Editing a minibinder against a GNAT family acetyltransferase

An arginine in a loop of the target, a GNAT family acetyltransferase from Gammaproteobacteria, was the most distinctive residue of this site. The starting 75-residue minibinder surrounded it with hydrogen bonds, a salt bridge and nonpolar side chains. All structures and effects described here are a structural model's predictions, plausible but not verified by experiment.

Target sequence: MSDQLTIKPVTANELDKLADMFNEYRQFYKQPSDVSAGREFLKQRLEQNQSKAFIAELDDQPVGFIHLYPGFSSVHLKPIWTMNDLYVRSIARRKGVGFALLDAAKQMALDTGAIVIQLSTLQRNIAAQQVYESKGYRRDKTFYHYNLPLKP

Starting binder: DDDELDAMIDDQTDQEISEVIFLMSTLYPADDDDPEASAALDFLLEGGYADRPEELRRSPEARAAYRAVLRRVLS

Predicted complex (target, then binder):
Amino acid sequence: MSDQLTIKPVTANELDKLADMFNEYRQFYKQPSDVSAGREFLKQRLEQNQSKAFIAELDDQPVGFIHLYPGFSSVHLKPIWTMNDLYVRSIARRKGVGFALLDAAKQMALDTGAIVIQLSTLQRNIAAQQVYESKGYRRDKTFYHYNLPLKP
Amino acid sequence: DDDELDAMIDDQTDQEISEVIFLMSTLYPADDDDPEASAALDFLLEGGYADRPEELRRSPEARAAYRAVLRRVLS
């Protein structure tokens, strides 16, 4: 039986499925489990058009997601997108799901007229950087990112 | 070459190792055209090493598999 992979944009109907996977993703990054807090965060971002997300399904089962934040380039007068979260459940790894999610994100970004999709990864994790570079990402050598901490 | 890769493995945190295995397994399908790296990645996933990278460092077989993954990524 072949697996049928579908990628679809997240609307209200998909929010519960997204929230479950988002909670798993956050736990991979060592955050405590809190499905309802993640769900509320995602709901507010999506309803206010402050993010875009896509869900991957195999045979109607949710197996992954990608989540992007919009931005803008004042110099180029064009949208940009930040790919902030990418996650594939273990049962669906090695099946091209992550690439399909990236492709959906790329098409959405092109449709909005954006000039770039950007992401961040740790400076010391050279292997992870090479994975992204193998997929066509290029390290930005032009700007530093500075932070001003606002709250403890 | 293996000495350099082993030094990199010893320097990585558990999270960094997990992230590499996760990214490779997320983005590369099983029919990748590097069969050694593909088999190595499958071995690491079957053994659960993405979730338990501390065990990877202590297992010569898992370490060798991860070196093959790093070799693919860094070439």
């Amino acid at each position: 039986m072949s697996d049928q992979l579908t990628i679809k944009p997240v609307t209200a109907n998909e929010l519960d499925k997204l929230a479950d996977m988002f909670n798993e993703y956050r736990q991979f990054y060592k955050q405590p489990s809190d499905v309802s807090a993640g769900r509320e965060f995602l709901k507010q971002r999506l309803e206010q058009n402050q993010s875009k997300a896509f869900i991957a399904e195999l045979d109607d089962q949710p197996v992954g997601f990608i989540h992007l934040y919009p931005g803008f380039s004042s110099v180029h007068l064009k949208p940009i997108w930040t790919m902030n979260d990418l996650y594939v459940r273990s049962i669906a790894r090695r099946k091209g799901v992550g690439f399909a999610l990236l492709d959906a994100a790329k098409q959405m970004a092109l449709d909005t007229g954006a000039i770039v999709i950007q992401l961040s990864t740790l400076q010391r994790n050279i292997a992870a950087q090479q994975v992204y570079e193998s997929k066509g990402y290029r390290r930005d050598k032009t700007f530093y990112h500075y932070n001003l901490p606002l709250k403890p | 070459d293996d000495d350099e890769l082993d030094a990199m493995i010893d320097d990585q945190t558990d999270q960094e190792i997990s992230e590499v295995i996760f990214l490779m397994s997320t983005l590369y399908p099983a029919d990748d055209d590097d069969p050694e790296a593909s088999a190595a990645l499958d071995f690491l996933l079957e053994g659960g090493y993405a979730d338990r990278p501390e065990e990877l460092r202590r297992s010569p077989e898992a370490r060798a598999a991860y070196r093959a993954v790093l070799r693919r990524v860094l070439s």

That arginine, target R94, met the end of binder helix 2, the following loop and helix 3. Binder helix 2 also ran from target F28 and R124 to a mostly nonpolar patch around target L102. The starting design was the first incumbent, the best so far, and each round was built on the incumbent and compared with it.

Round 1. I'd call E19Y+L41Q neutral for predicted binding. Binder E19 had only grazed target F28, Y29 and N125, whereas Y19 lay against target A128 and Y132 and hydrogen-bonded to the latter. In helix 3, Q41 rested on target R94 as the leucine had. The added contacts brought no clear benefit, and neither edit was kept.

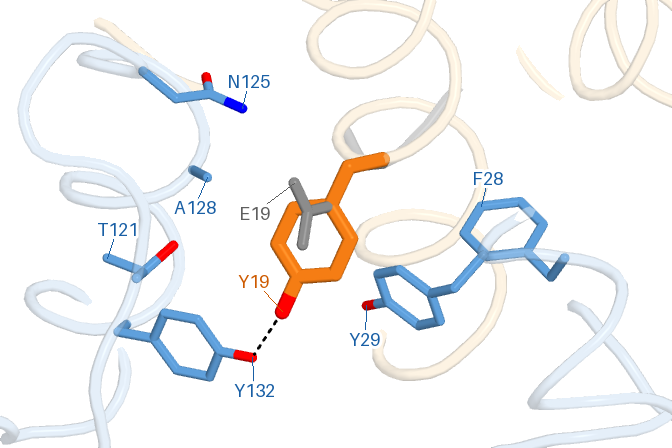
Binder E19Y, with the old side chain gray, the new one orange, and target residues including F28, Y29, A128 and Y132 blue. The close-ups each come from a single predicted structure, whose polar contacts are dashed; the description keeps to bonds found in a majority of the models.

Round 2. With Y28D on the binder, predicted affinity roughly matched the incumbent's. The loop tyrosine had touched target R94, S134 and K135. Aspartate formed a salt bridge with target R94 instead, while binder P29 and A30 lost their backbone hydrogen bonds to it. Gains and losses may have cancelled, and Y28 stayed.

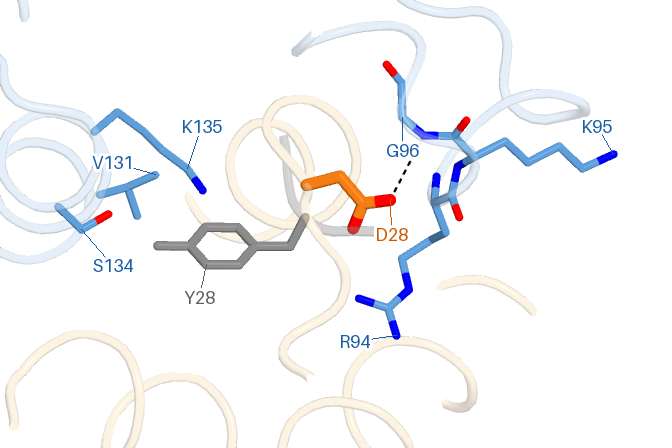
Binder Y28D with target R94, S134 and K135.

Round 3. Given Q15W+Y28E, affinity was expected to stay about level. In helix 2, W15 leaned on target Y29, which glutamine had scarcely reached. Binder E28 traded the tyrosine's contacts for a salt bridge with target K135, and binder S18 left target F28. This looked like another even exchange, and the incumbent stood.

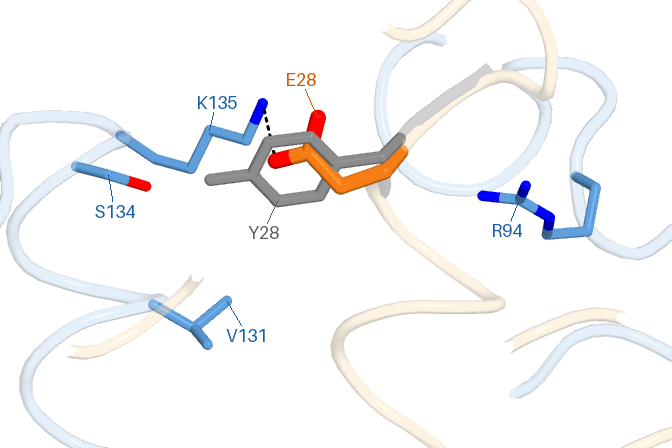
Binder Y28E with target R94, S134 and K135.

Round 4. I'd call L27E a loser for predicted binding. At the end of helix 2, leucine had nestled against target G98, L102 and K135. With glutamate, the binder could not be placed reliably, plausibly because burying a charge in this largely nonpolar spot was costly. The edit was dropped.

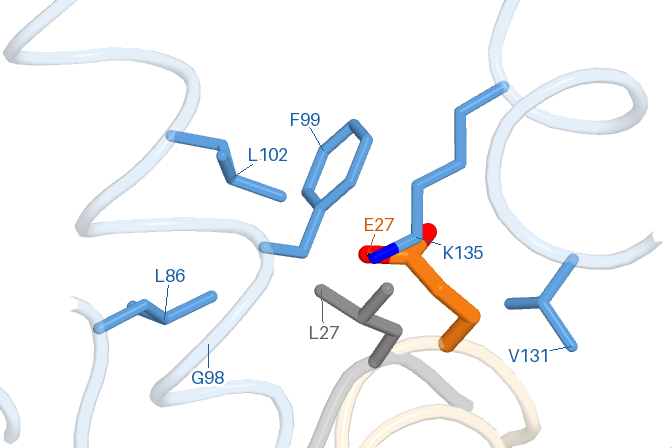
Binder L27E with target G98, L102 and K135.

Round 5. With E16D+D42P, predicted affinity fell below the incumbent's. Binder E16 and D42 had formed salt bridges with target R124 and R94, respectively, and the discarded variant had no dependable bound structure. Aspartate has less reach, while proline removes the charge and could disrupt helix 3, but their effects could not be separated.

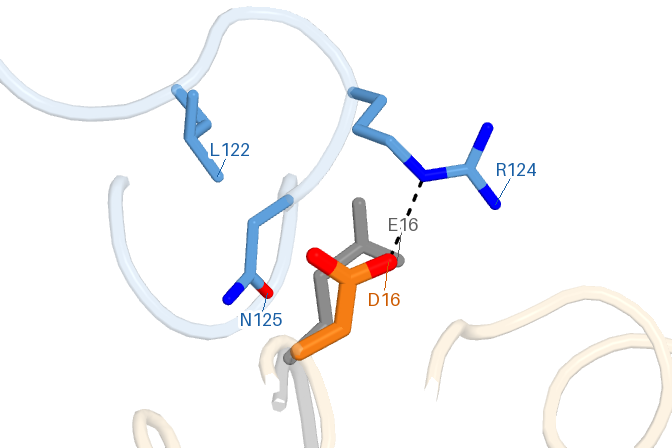
Binder E16D with target L122, R124 and N125.

Round 6. Given L23T+D42Q, affinity was expected to decrease. Binder L23 had lain against target A128 and Y132, and the variant's placement was uncertain. A smaller, more polar threonine might have covered that surface poorly, or neutral Q42 might have held target R94 less well. Neither edit was retained.

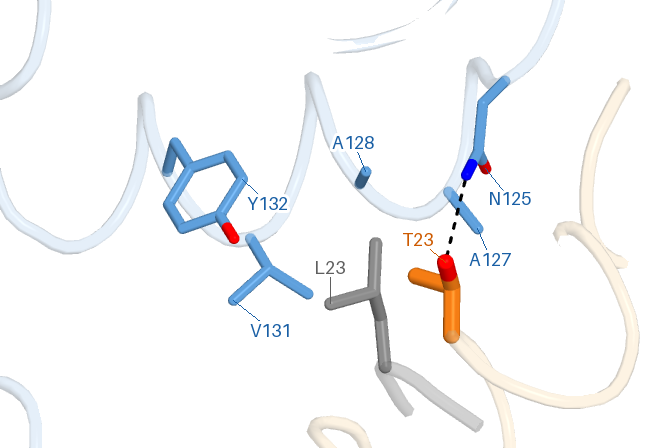
Binder L23T with target A128, V131 and Y132.

Round 7. I'd rate E19D+L45I neutral for predicted binding. D19 hydrogen-bonded to target Y29, which glutamate had only brushed. I45 preserved the leucine's contact with target R94, although binder S25 stopped packing there. Both edits conserved side-chain character, which fit the outcome, and the incumbent remained.

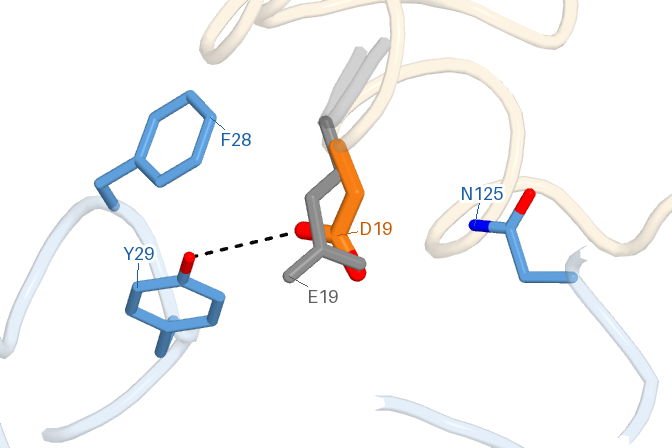
Binder E19D with target F28, Y29 and N125.

Round 8. With P29D in the binder loop, modelled affinity was about equal to the incumbent's. Proline's backbone hydrogen bond to target R94 gave way to a bond from aspartate to the backbone of target G96. One polar link apparently substituted for another, and the edit was not adopted.

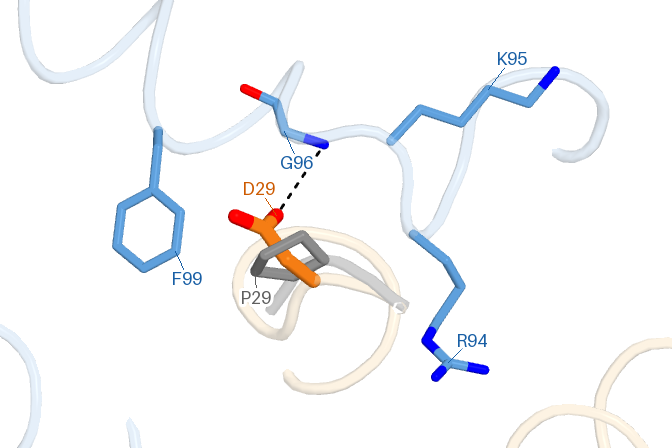
Binder P29D with target R94, K95 and G96.

Round 9. In the case of D11S+D42V, affinity was predicted to drop. The pair removed the acids that had paired with target R124 and R94, no trustworthy pose emerged, and it was set aside. Every variant replacing binder D42 had now fared worse, hinting that its salt bridge mattered, though each carried a second edit.

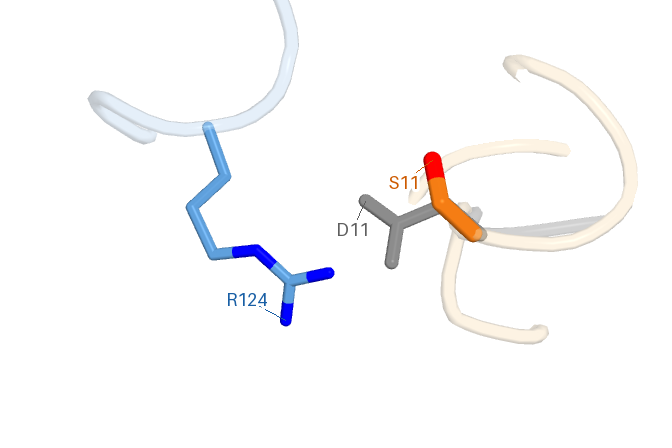
Binder D11S with target R124.

Round 10. I'd call S25E+S38W a loss for predicted binding. Both serines had hydrogen-bonded to target R94, S25 through its backbone from helix 2 and S38 from helix 3. Larger side chains may have crowded the arginine, but the modelled complex was too uncertain to tell. The serines stayed.

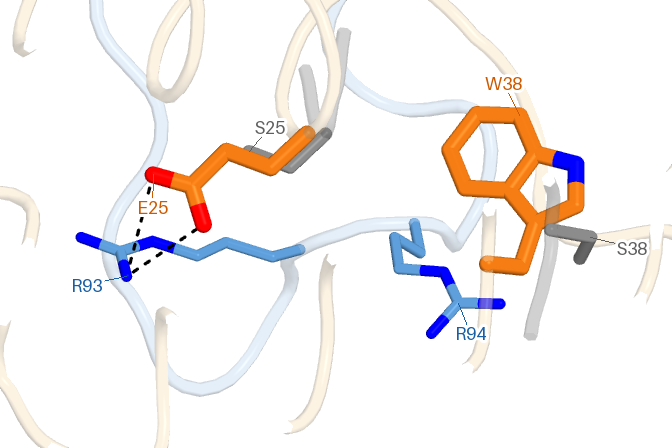
Binder S25E+S38W with target R93 and R94.

Round 11. With L27V+L41T, computed affinity decreased relative to the incumbent. The leucines had touched target L102 and R94, respectively, and the variant found no convincing placement. Either shorter, beta-branched replacement could have lost packing or strained its helix. Both were rejected.

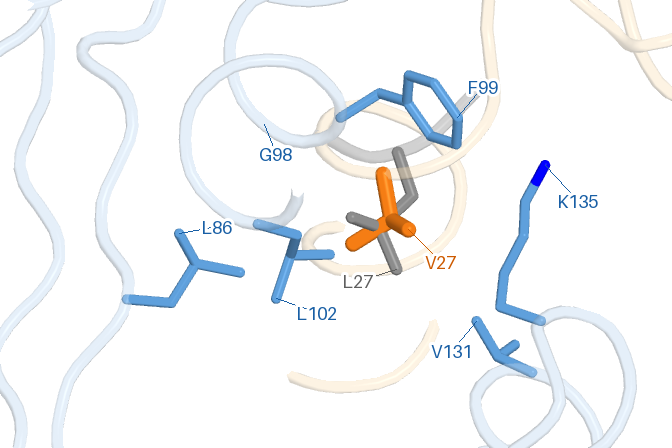
Binder L27V with target L86, G98 and L102.

Round 12. Given L27F, affinity was expected to increase greatly. Phenylalanine kept the leucine's contacts with target G98 and L102, left target K135, and added target L86, F99 and V131. The larger ring seemed to fill this hydrophobic pocket more completely. The binder also shifted, bringing its L23 and M24 onto target A127 and its Y28 onto target F99, while its S18 and F22 lifted off target F28. Since the edit came alone, it earned the credit, and the L27F design became the incumbent.

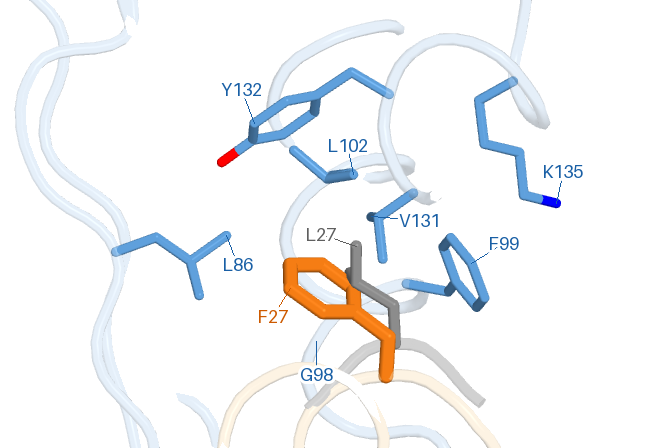
Binder L27F with target L86, G98, F99, L102 and V131.

Round 13. I'd call P29E a heavy loser for predicted binding. In the new incumbent, proline lay against target K95 and G96, with its backbone bonded to target R94. Glutamate touched target F99 instead, the binder moved, and its T26 lost a backbone hydrogen bond to target G98. P29 was kept. Aspartate had been tolerated here before L27F, so either the shifted pose relied more on proline or the longer acid fit poorly.

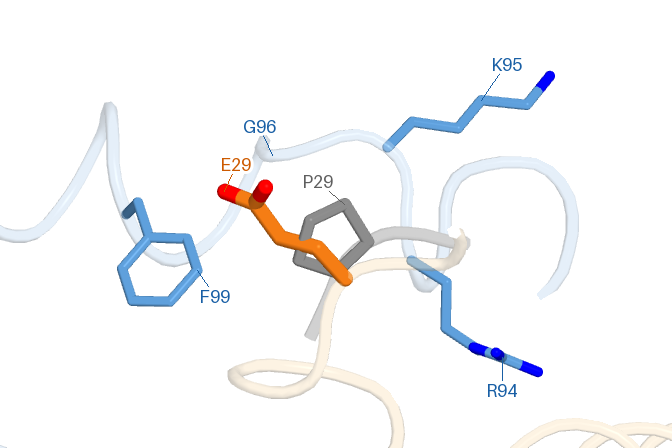
Binder P29E with target R94, K95, G96 and F99.

Round 14. With T26S+A30S, predicted affinity stayed close to the incumbent's. Like threonine, S26 touched target V88 and bonded to target G98, and S30 retained alanine's bond to target R94. Both hydrogen bonds joined backbone to backbone, which probably explained the tolerance for small side-chain changes. The pair was not carried forward.

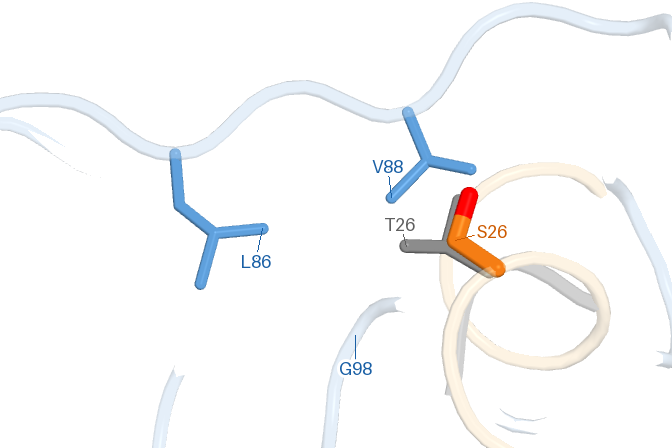
Binder T26S with target L86, V88 and G98.

Round 15. In the case of V73L, affinity was predicted to decline. In helix 5, valine had touched only target I126, and leucine extended to target A127 and Q130 as well. However, binder M24 left target A127 and binder Y28 lost its hydrogen bond to target Q130. The extra bulk may have displaced more useful contacts, so V73 remained.

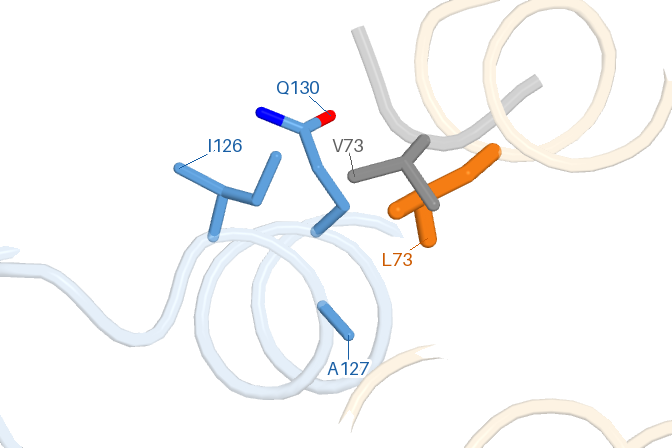
Binder V73L with target I126, A127 and Q130.

Round 16. I'd count F22E+Y28W a loser for predicted binding. E22 replaced phenylalanine's packing against target R93 with a salt bridge. W28 kept the backbone bond to target R94 but lost tyrosine's contacts with target F99 and Q130, including the hydrogen bond. Either edit could have been responsible, and both were dropped.

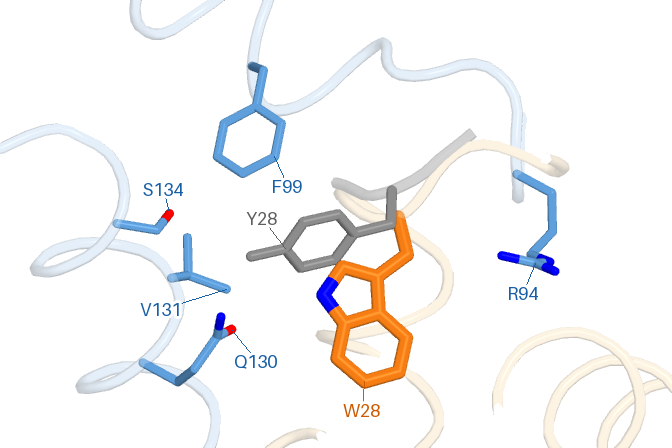
Binder Y28W with target R94, F99 and Q130.

Round 17. With F27I, modelled affinity fell far below the incumbent's. Isoleucine touched target L86, L102 and K135 but missed target G98, F99 and V131, all of which the ring had reached. Binder L23 and M24 also came off target A127. Hydrophobicity alone seemed insufficient without the ring's size and shape, and F27 stayed.

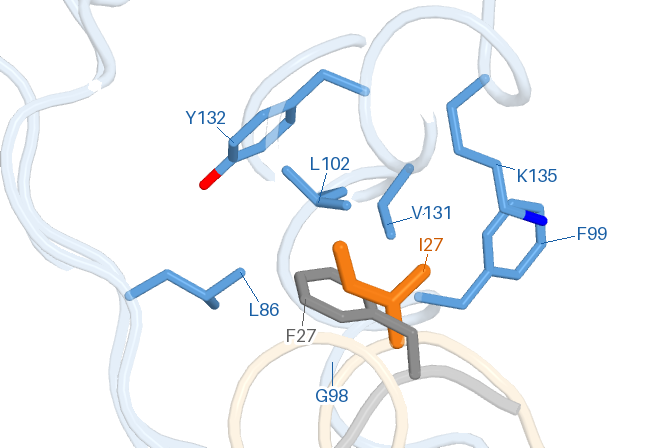
Binder F27I with target L86, F99, L102, V131 and K135.

Round 18. Given T26S+A50E, affinity was expected to increase. Binder A50, in a loop, had made no lasting contact, whereas E50 lay against target F28 and formed a salt bridge with target R93. S26 preserved threonine's contacts with target V88 and G98. Binder S18 and E19 also settled against target F28, and binder Q15 hydrogen-bonded to its backbone. The new contacts suggested a role for glutamate's reach and charge, but neither edit was tested alone. Both were carried forward.

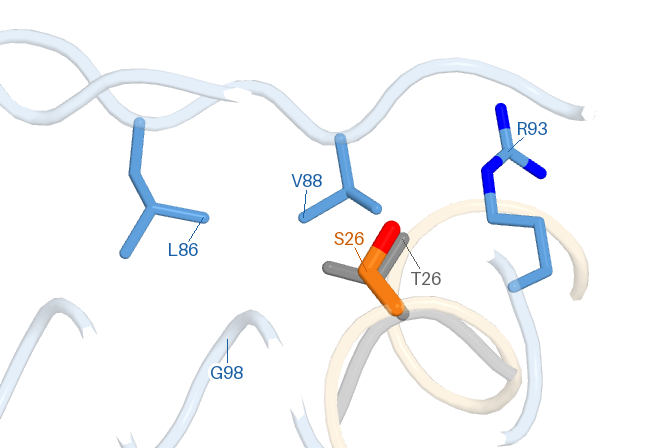
Binder T26S with target L86, V88, R93 and G98.

The best design overall carried T26S+L27F+A50E. It was predicted to bind far better than the start, with a confidently modelled interface.

Final binder: DDDELDAMIDDQTDQEISEVIFLMSSFYPADDDDPEASAALDFLLEGGYEDRPEELRRSPEARAAYRAVLRRVLS

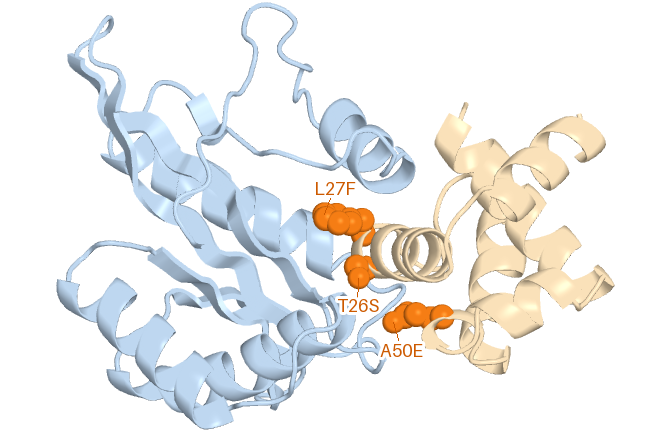
The final complex, with the target pale blue, the binder pale orange and the side chains of T26S+L27F+A50E as orange spheres.

Above all, the predictions favored phenylalanine at binder position 27, in the pocket formed by target L86, G98, F99, L102 and V131. Around it, the best design held target R94 through backbone bonds from binder positions 25 and 28 to 30, a small polar S38, an acidic D42 and leucines at 41 and 45. Nonpolar binder V20, L23 and M24 covered target A127, while binder acids D11 and E16 paired with target R124 and binder E50 with target R93. Support for those acids came only from paired edits. Binder position 26 accepted serine or threonine, and positions 19 and 28 tolerated varied side chains before L27F.

The predictions disfavored glutamate or isoleucine at binder position 27, bulky residues at 25 and 38 together, and every pair that removed D42. Once F27 was present, they preferred proline over glutamate at binder position 29, valine over leucine at 73, and keeping F22 and Y28 over F22E+Y28W.